Student: What surface does this minibinder cover on its target, an SRPBCC family protein from a Planctomycetaceae bacterium?
Target: MASFEDRVTIERSVEDVFDFFSVTRNHEKISQGHLGVAFTQAPERFEQGSMLHFDIQGFGQTQSVVYEILEFERPERYLEQQVEGPMKQWIHEHLFIPEGDTTIVVDKVRFEPPGGLIGMLLTESRILESLDEGIFSRNQMLKQILEGGAA
Starting binder: RRRRSSSADGLKELIEEAKEAIKKSDGSSSAAKRLRKVVDNAESTSDPDPDSYDDLIMFLIFLT

This is the structural model for those sequences.
Amino acid sequence: MASFEDRVTIERSVEDVFDFFSVTRNHEKISQGHLGVAFTQAPERFEQGSMLHFDIQGFGQTQSVVYEILEFERPERYLEQQVEGPMKQWIHEHLFIPEGDTTIVVDKVRFEPPGGLIGMLLTESRILESLDEGIFSRNQMLKQILEGGAA
Amino acid sequence: RRRRSSSADGLKELIEEAKEAIKKSDGSSSAAKRLRKVVDNAESTSDPDPDSYDDLIMFLIFLT
């Protein structure tokens, strides 16, 4: 079982930041911009038990993905899990910690790499490195959108 | 800021590893066939950018 954690401070209230994350279409705004992400079946807003169906487009292919919102505690926290995919486990916890008028957004990912063919390629080190890059890019976009491209 | 190897070199290495993995596996499996299609497309796309390696890794995380 491997884990990743990163955090970013967003200069908006915890309710504003959490509610931004809880709106399904906002995730298309902050997704990794190199792969196409499009929700195909999901609620307008997340709640506990929400099933999130989306397509990931890249390399001339489209992959359908399903996540579930396992736990949802507005405005502090939600937990999502990959339901279908090559990973033996993929769980992503989102924490929103108020600090005065700002919010610390914490991303914690726990995963178990696949076995077999895909596992020969998806090593723990590669996943951690790429996840670090992806979350960093997501956080830069998040700051731009919520802080209006500060300074 | 993250240190990276050259995107083109890293992508080429990942593509070659994928080909080797397919060759060592039962190449008739559903996973092998889907991986082959992804690899062929990545290889035929002649315009890799600095993020192509990470994109392939992230795409494989979703591959079923």

Tutor: A largely hydrophobic patch spanning the target's strands (I56, V65, W90), loops (H34, L35, F59, M87) and helices (L117, I118, L121), with polar Q63 and R126 alongside. The binder's third helix supplies most contacts. All structures and binding outcomes here are computed predictions, not measurements. Each variant makes swaps in the binder and is compared with the parent sequence, the best design so far.

Student: True or false: L56->G with L63->Y is predicted to favor binding.

Tutor: False; it is predicted to disfavor binding greatly. In the parent, L56 rests against target F59 and L63 against target Q63. The variant has no reliable placement. Glycine removes a hydrophobic side chain and may loosen the helix, but either swap could be responsible.

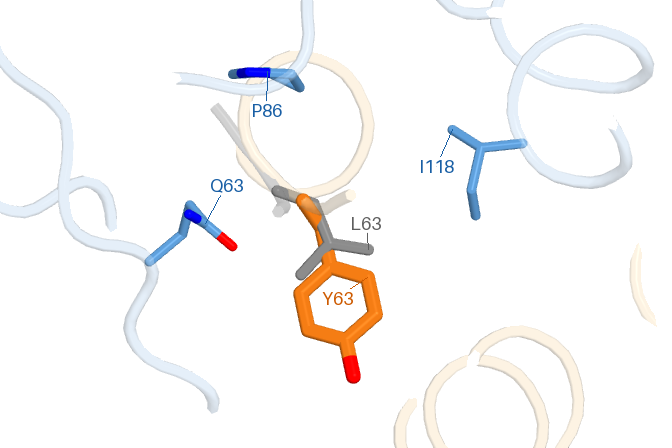
L63->Y, with the old side chain gray, the new one orange, and target Q63, P86 and I118 blue. Only one of the repeated predictions is pictured each time, with dashes for its possible hydrogen bonds; the text counts only contacts that most of the models share.

Student: Does a variant with L14->D, A18->L, L60->Y and F62->S bind more tightly in the model?

Tutor: No; predicted binding is far weaker, and the pose is uncertain. The parent's L14, A18 and L60 gather around target L121, while F62 meets target I56, V65 and Y67. Adding charge and bulk to one hydrophobic cluster while stripping a ring from another plausibly disrupts both.

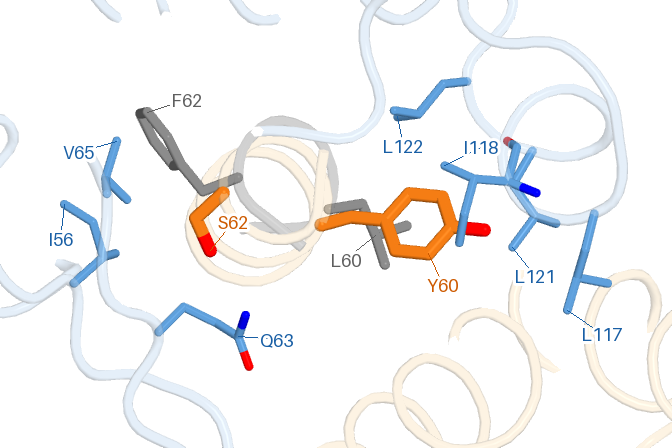
F62->S and L60->Y, overlaid on the parent's pose, near target I56, V65, L121 and L122.

Student: Which way does predicted binding move with D55->G and I61->M?

Tutor: Upward, so this becomes the parent sequence. D55 presses on target H34, L35 and F59, which glycine only grazes. M61 keeps isoleucine's partners, target M87, W90, L122 and I127. Binder M58 now reaches target L35, though D54 loses its hydrogen bond to target S130. Removing a charge from greasy surroundings may help, as may methionine's flexibility.

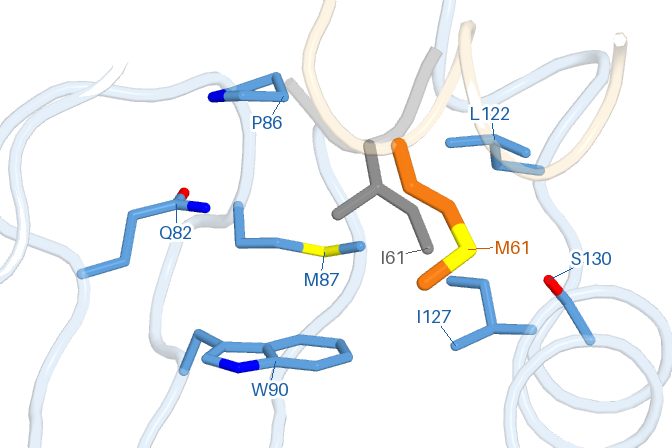
I61->M among target M87, W90, L122 and I127.

Student: Suppose T64->H is introduced. What happens?

Tutor: Binding would likely improve, and the swap is carried forward. Histidine keeps threonine's hydrogen bonds to target Q63 and its contacts with G85 and P86, and also lies against Q63. The ring probably covers more surface while remaining a polar partner.

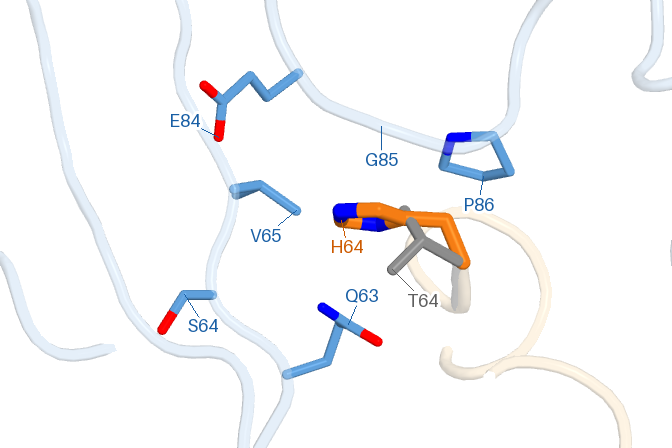
T64->H beside target Q63, G85 and P86.

Student: True or false: the model favors F59->Y.

Tutor: False; predicted binding weakens. Tyrosine still meets target L35, I56, F59, Q61 and Q63, but loses Q57 and G58. The added hydroxyl seems to shift the ring from a snug seat.

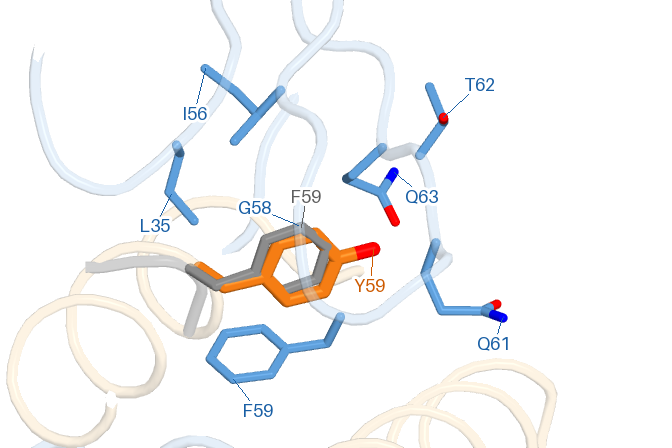
F59->Y among target L35, I56, G58, F59 and Q61.

Student: Is tighter binding expected from R4->P with M61->I?

Tutor: No, weaker. R4 only brushes target E133, and proline makes no lasting contact. I61 retains target M87, W90 and L122 and adds a backbone hydrogen bond to Q82, while binder M58 leaves target L35. The result fits a preference for methionine, though the proline prevents a firm conclusion.

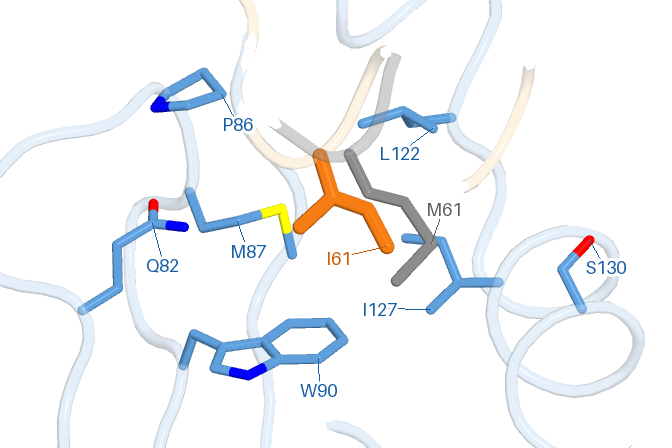
M61->I near target Q82, M87, W90 and L122.

Student: What direction does the prediction take for L63->R?

Tutor: Steeply downward. L63 now nestles against target I118, and with arginine no dependable pose emerges. A long, charged side chain probably suits that hydrophobic neighbor poorly.

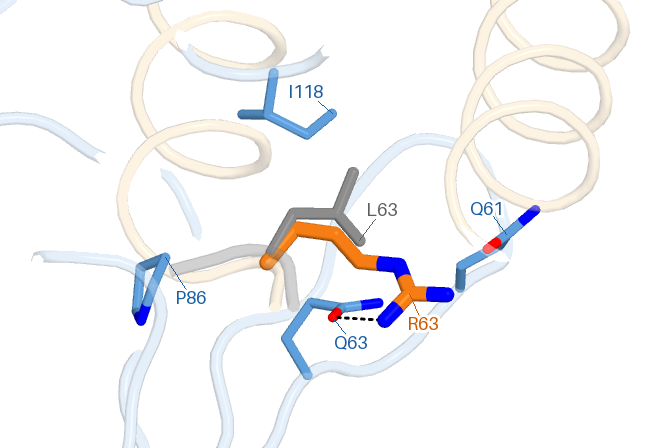
L63->R near target Q61, Q63, P86 and I118.

Student: What would E17->L do?

Tutor: It would probably weaken binding. E17 forms a salt bridge with target R126, whereas leucine merely skims R126 and L121. That faint contact apparently cannot replace the charge pair.

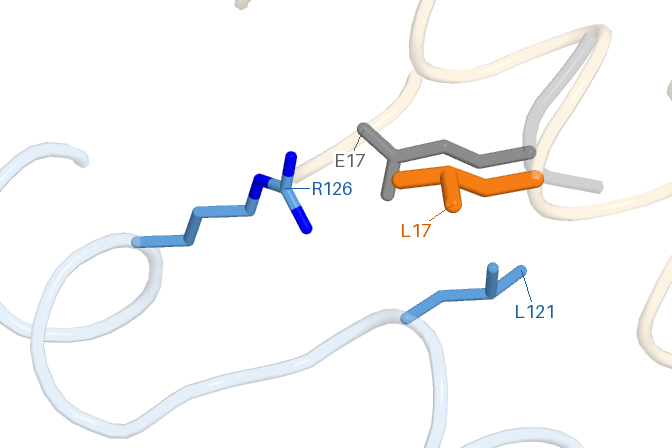
E17->L beside target L121 and R126.

Student: True or false: R34->K with D54->Y should favor binding.

Tutor: False; predicted binding is essentially unchanged, so the parent stays. Lysine loses arginine's hydrogen bond to target Q63. Tyrosine removes a negative charge near target E133 and touches H34, E129 and E133. Binder Y53 also switches its hydrogen bond from target R126 to E129. Gains and losses may cancel.

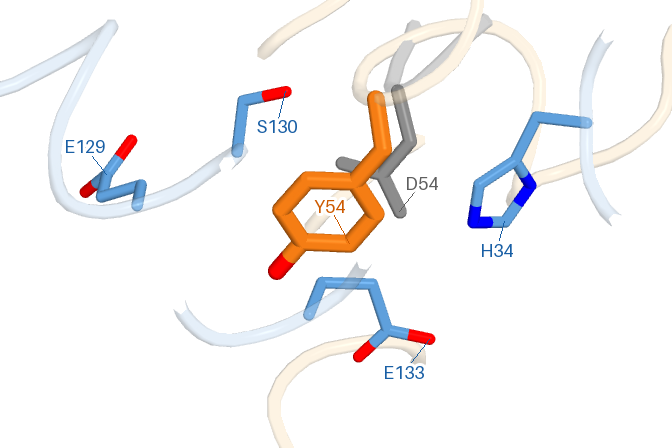
D54->Y near target H34, E129, S130 and E133.

Student: Does the R4->M, A32->L variant bind more tightly in the model?

Tutor: No; predicted binding is much weaker. Position 4 loses its faint touch on target E133, and position 32 grazes target L117 either way. Elsewhere, binder L63 loses target I118 and binder F59 loses target Q57, while other contacts appear. These shifts do not readily explain so large a drop.

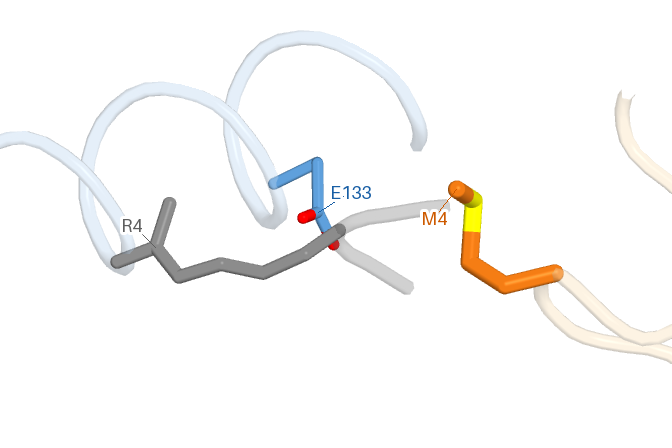
R4->M near target E133, with the old binder overlaid on the new pose.

Student: Which way do R2->K, A31->L, R34->K and M58->E together move the prediction?

Tutor: Upward, and all four enter the parent sequence. A31 scarcely reaches target L117, but leucine sits against both L117 and I118. E58 keeps methionine's contact with target L35, adds G33 and H34, and hydrogen-bonds to the H34 backbone. K34 retains the bond to target Q63 here, and position 2 stays off the interface. L31 and E58 are plausible contributors, though neither is tested alone.

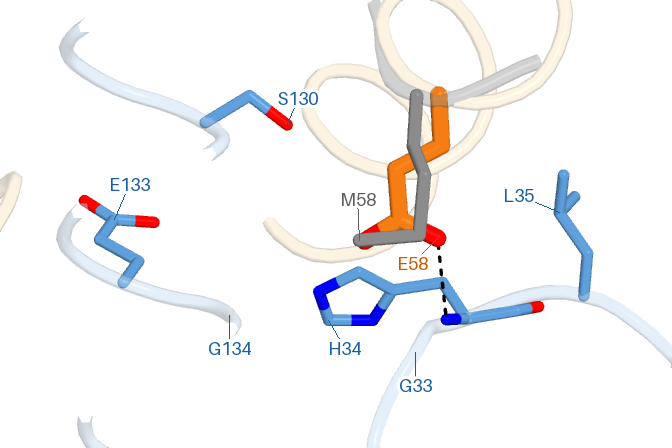
M58->E beside target G33, H34 and L35.

Student: Suppose we introduce L31->V, S52->D, E58->T and H64->V.

Tutor: Binding would probably weaken. V31 keeps target I118 but loses L117. T58 keeps only target L35, giving up the backbone bond to H34. V64 loses the side-chain hydrogen bond to target Q63, and position 52 remains marginal. The shorter side chains seem to lack reach.

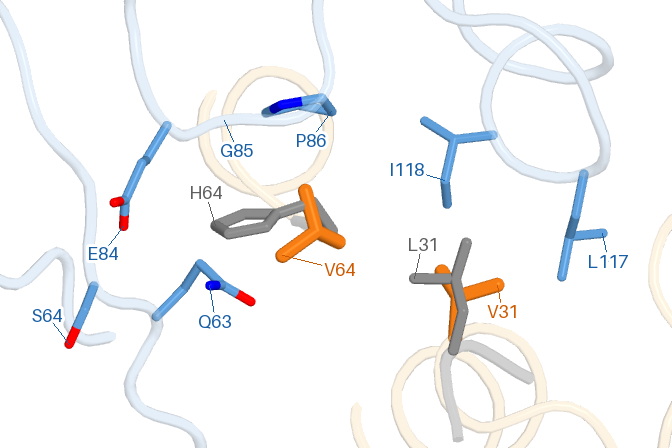
H64->V and L31->V near target Q63, G85, P86, L117 and I118.

Student: True or false: F59->Y with F62->V is expected to favor binding.

Tutor: False; predicted binding falls sharply, with no convincing pose. The parent's two rings flank target I56, with F62 also meeting target F54 and V65. Tyrosine at 59 is already unfavorable alone, and shrinking F62 probably adds an unfilled space.

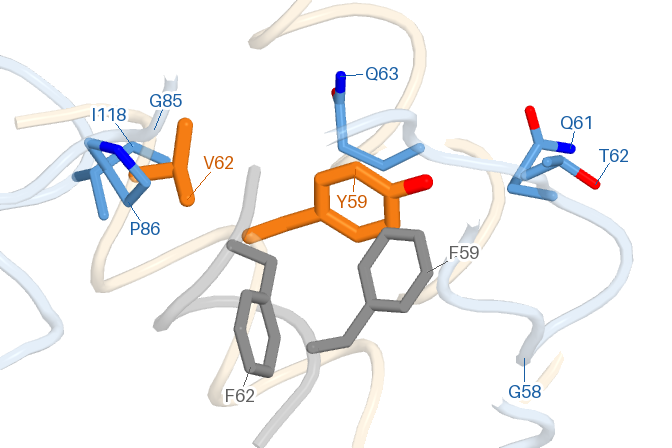
F59->Y and F62->V, overlaid on the parent's pose, near target G58, Q61, Q63 and P86.

Student: Do G55->T and L56->I tighten predicted binding?

Tutor: No; it is far weaker, and the placement is unreliable. G55 lies close to target H34, L35 and F59, and L56 leans on that same F59. Both replacements branch next to the backbone, which may crowd this spot or strain the helix.

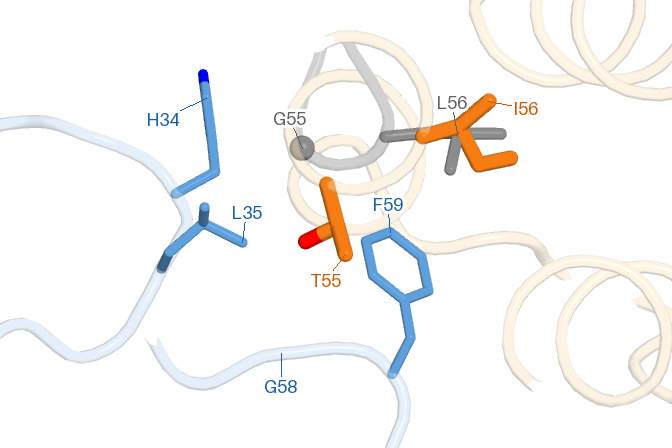
G55->T and L56->I, overlaid on the parent's pose, near target H34, L35 and F59.

Student: What is the predicted direction for K37->A, N41->E, E58->G and H64->R?

Tutor: Downward. A37 largely gives up lysine's contact with target Q61, and G58 nearly abandons the target's G33–L35 loop. Position 41 still touches target F59. R64 trades its bonds to target Q63 for a salt bridge with E84 and a bond to the S64 backbone. These new bonds apparently do not offset the losses.

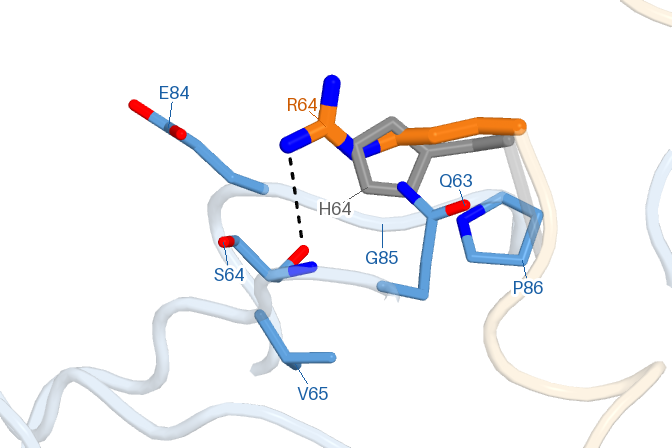
H64->R near target Q63, S64 and E84.

Student: What would happen with E17->D, N41->S, D51->S and H64->L?

Tutor: Binding would probably weaken greatly. D17 keeps the salt bridge with target R126, S51 still touches target H34, and S41 gains a bond to the target's F59 backbone. L64 loses target P86 and the side-chain bond to Q63, while binder L60 loses target I118. Those losses may matter, but the contacts leave the size of the drop unexplained.

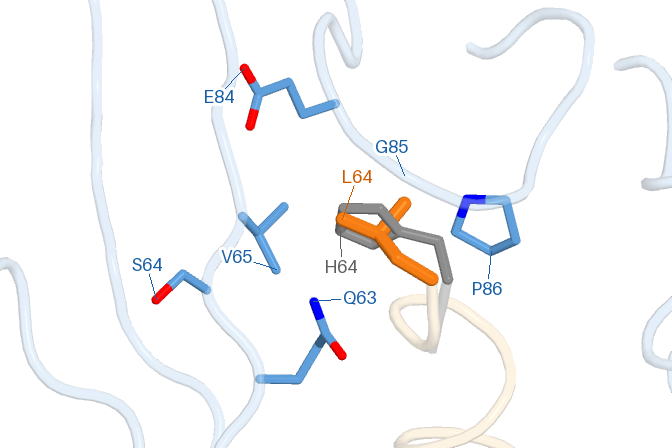
H64->L near target Q63, G85 and P86.

Student: Which design comes out best overall?

Tutor: The one carrying R2->K, A31->L, R34->K, D55->G, M58->E, I61->M and T64->H. It is predicted to bind far better than the start, with a confidently modelled interface.
Final binder: RKRRSSSADGLKELIEEAKEAIKKSDGSSSLAKKLRKVVDNAESTSDPDPDSYDGLIEFLMFLH

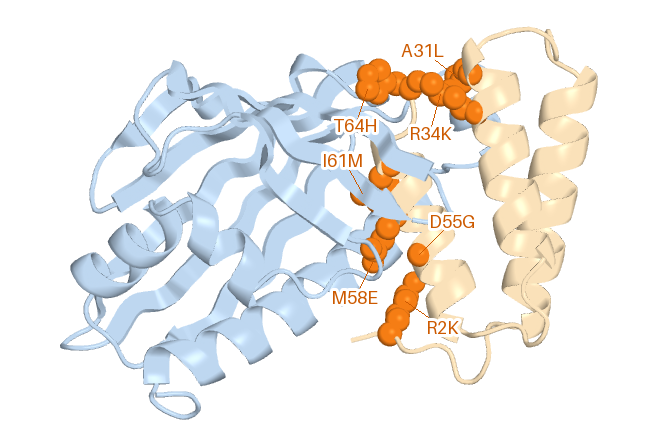
The final complex, target pale blue and binder pale orange, with side chains that differ from the start as orange spheres.

Student: So what does this target want from a binder?

Tutor: The predictions favor a hydrophobic center: binder F59 and F62 around target I56, L56 against target F59, M61 by target M87 and W90, and leucines at 31, 60 and 63 against the target's L117–L122 stretch. Around it, they favor glycine at 55 and polar partners: E17 for target R126, E58 for the target's H34 backbone, and H64 for target Q63.

Single swaps argue against a hydroxyl on binder F59, arginine at 63, and removing the charge at 17. Combined swaps suggest, less certainly, avoiding smaller side chains at 31, 58 and 62, branching near the backbone at 55 and 56, and aliphatic replacements for H64.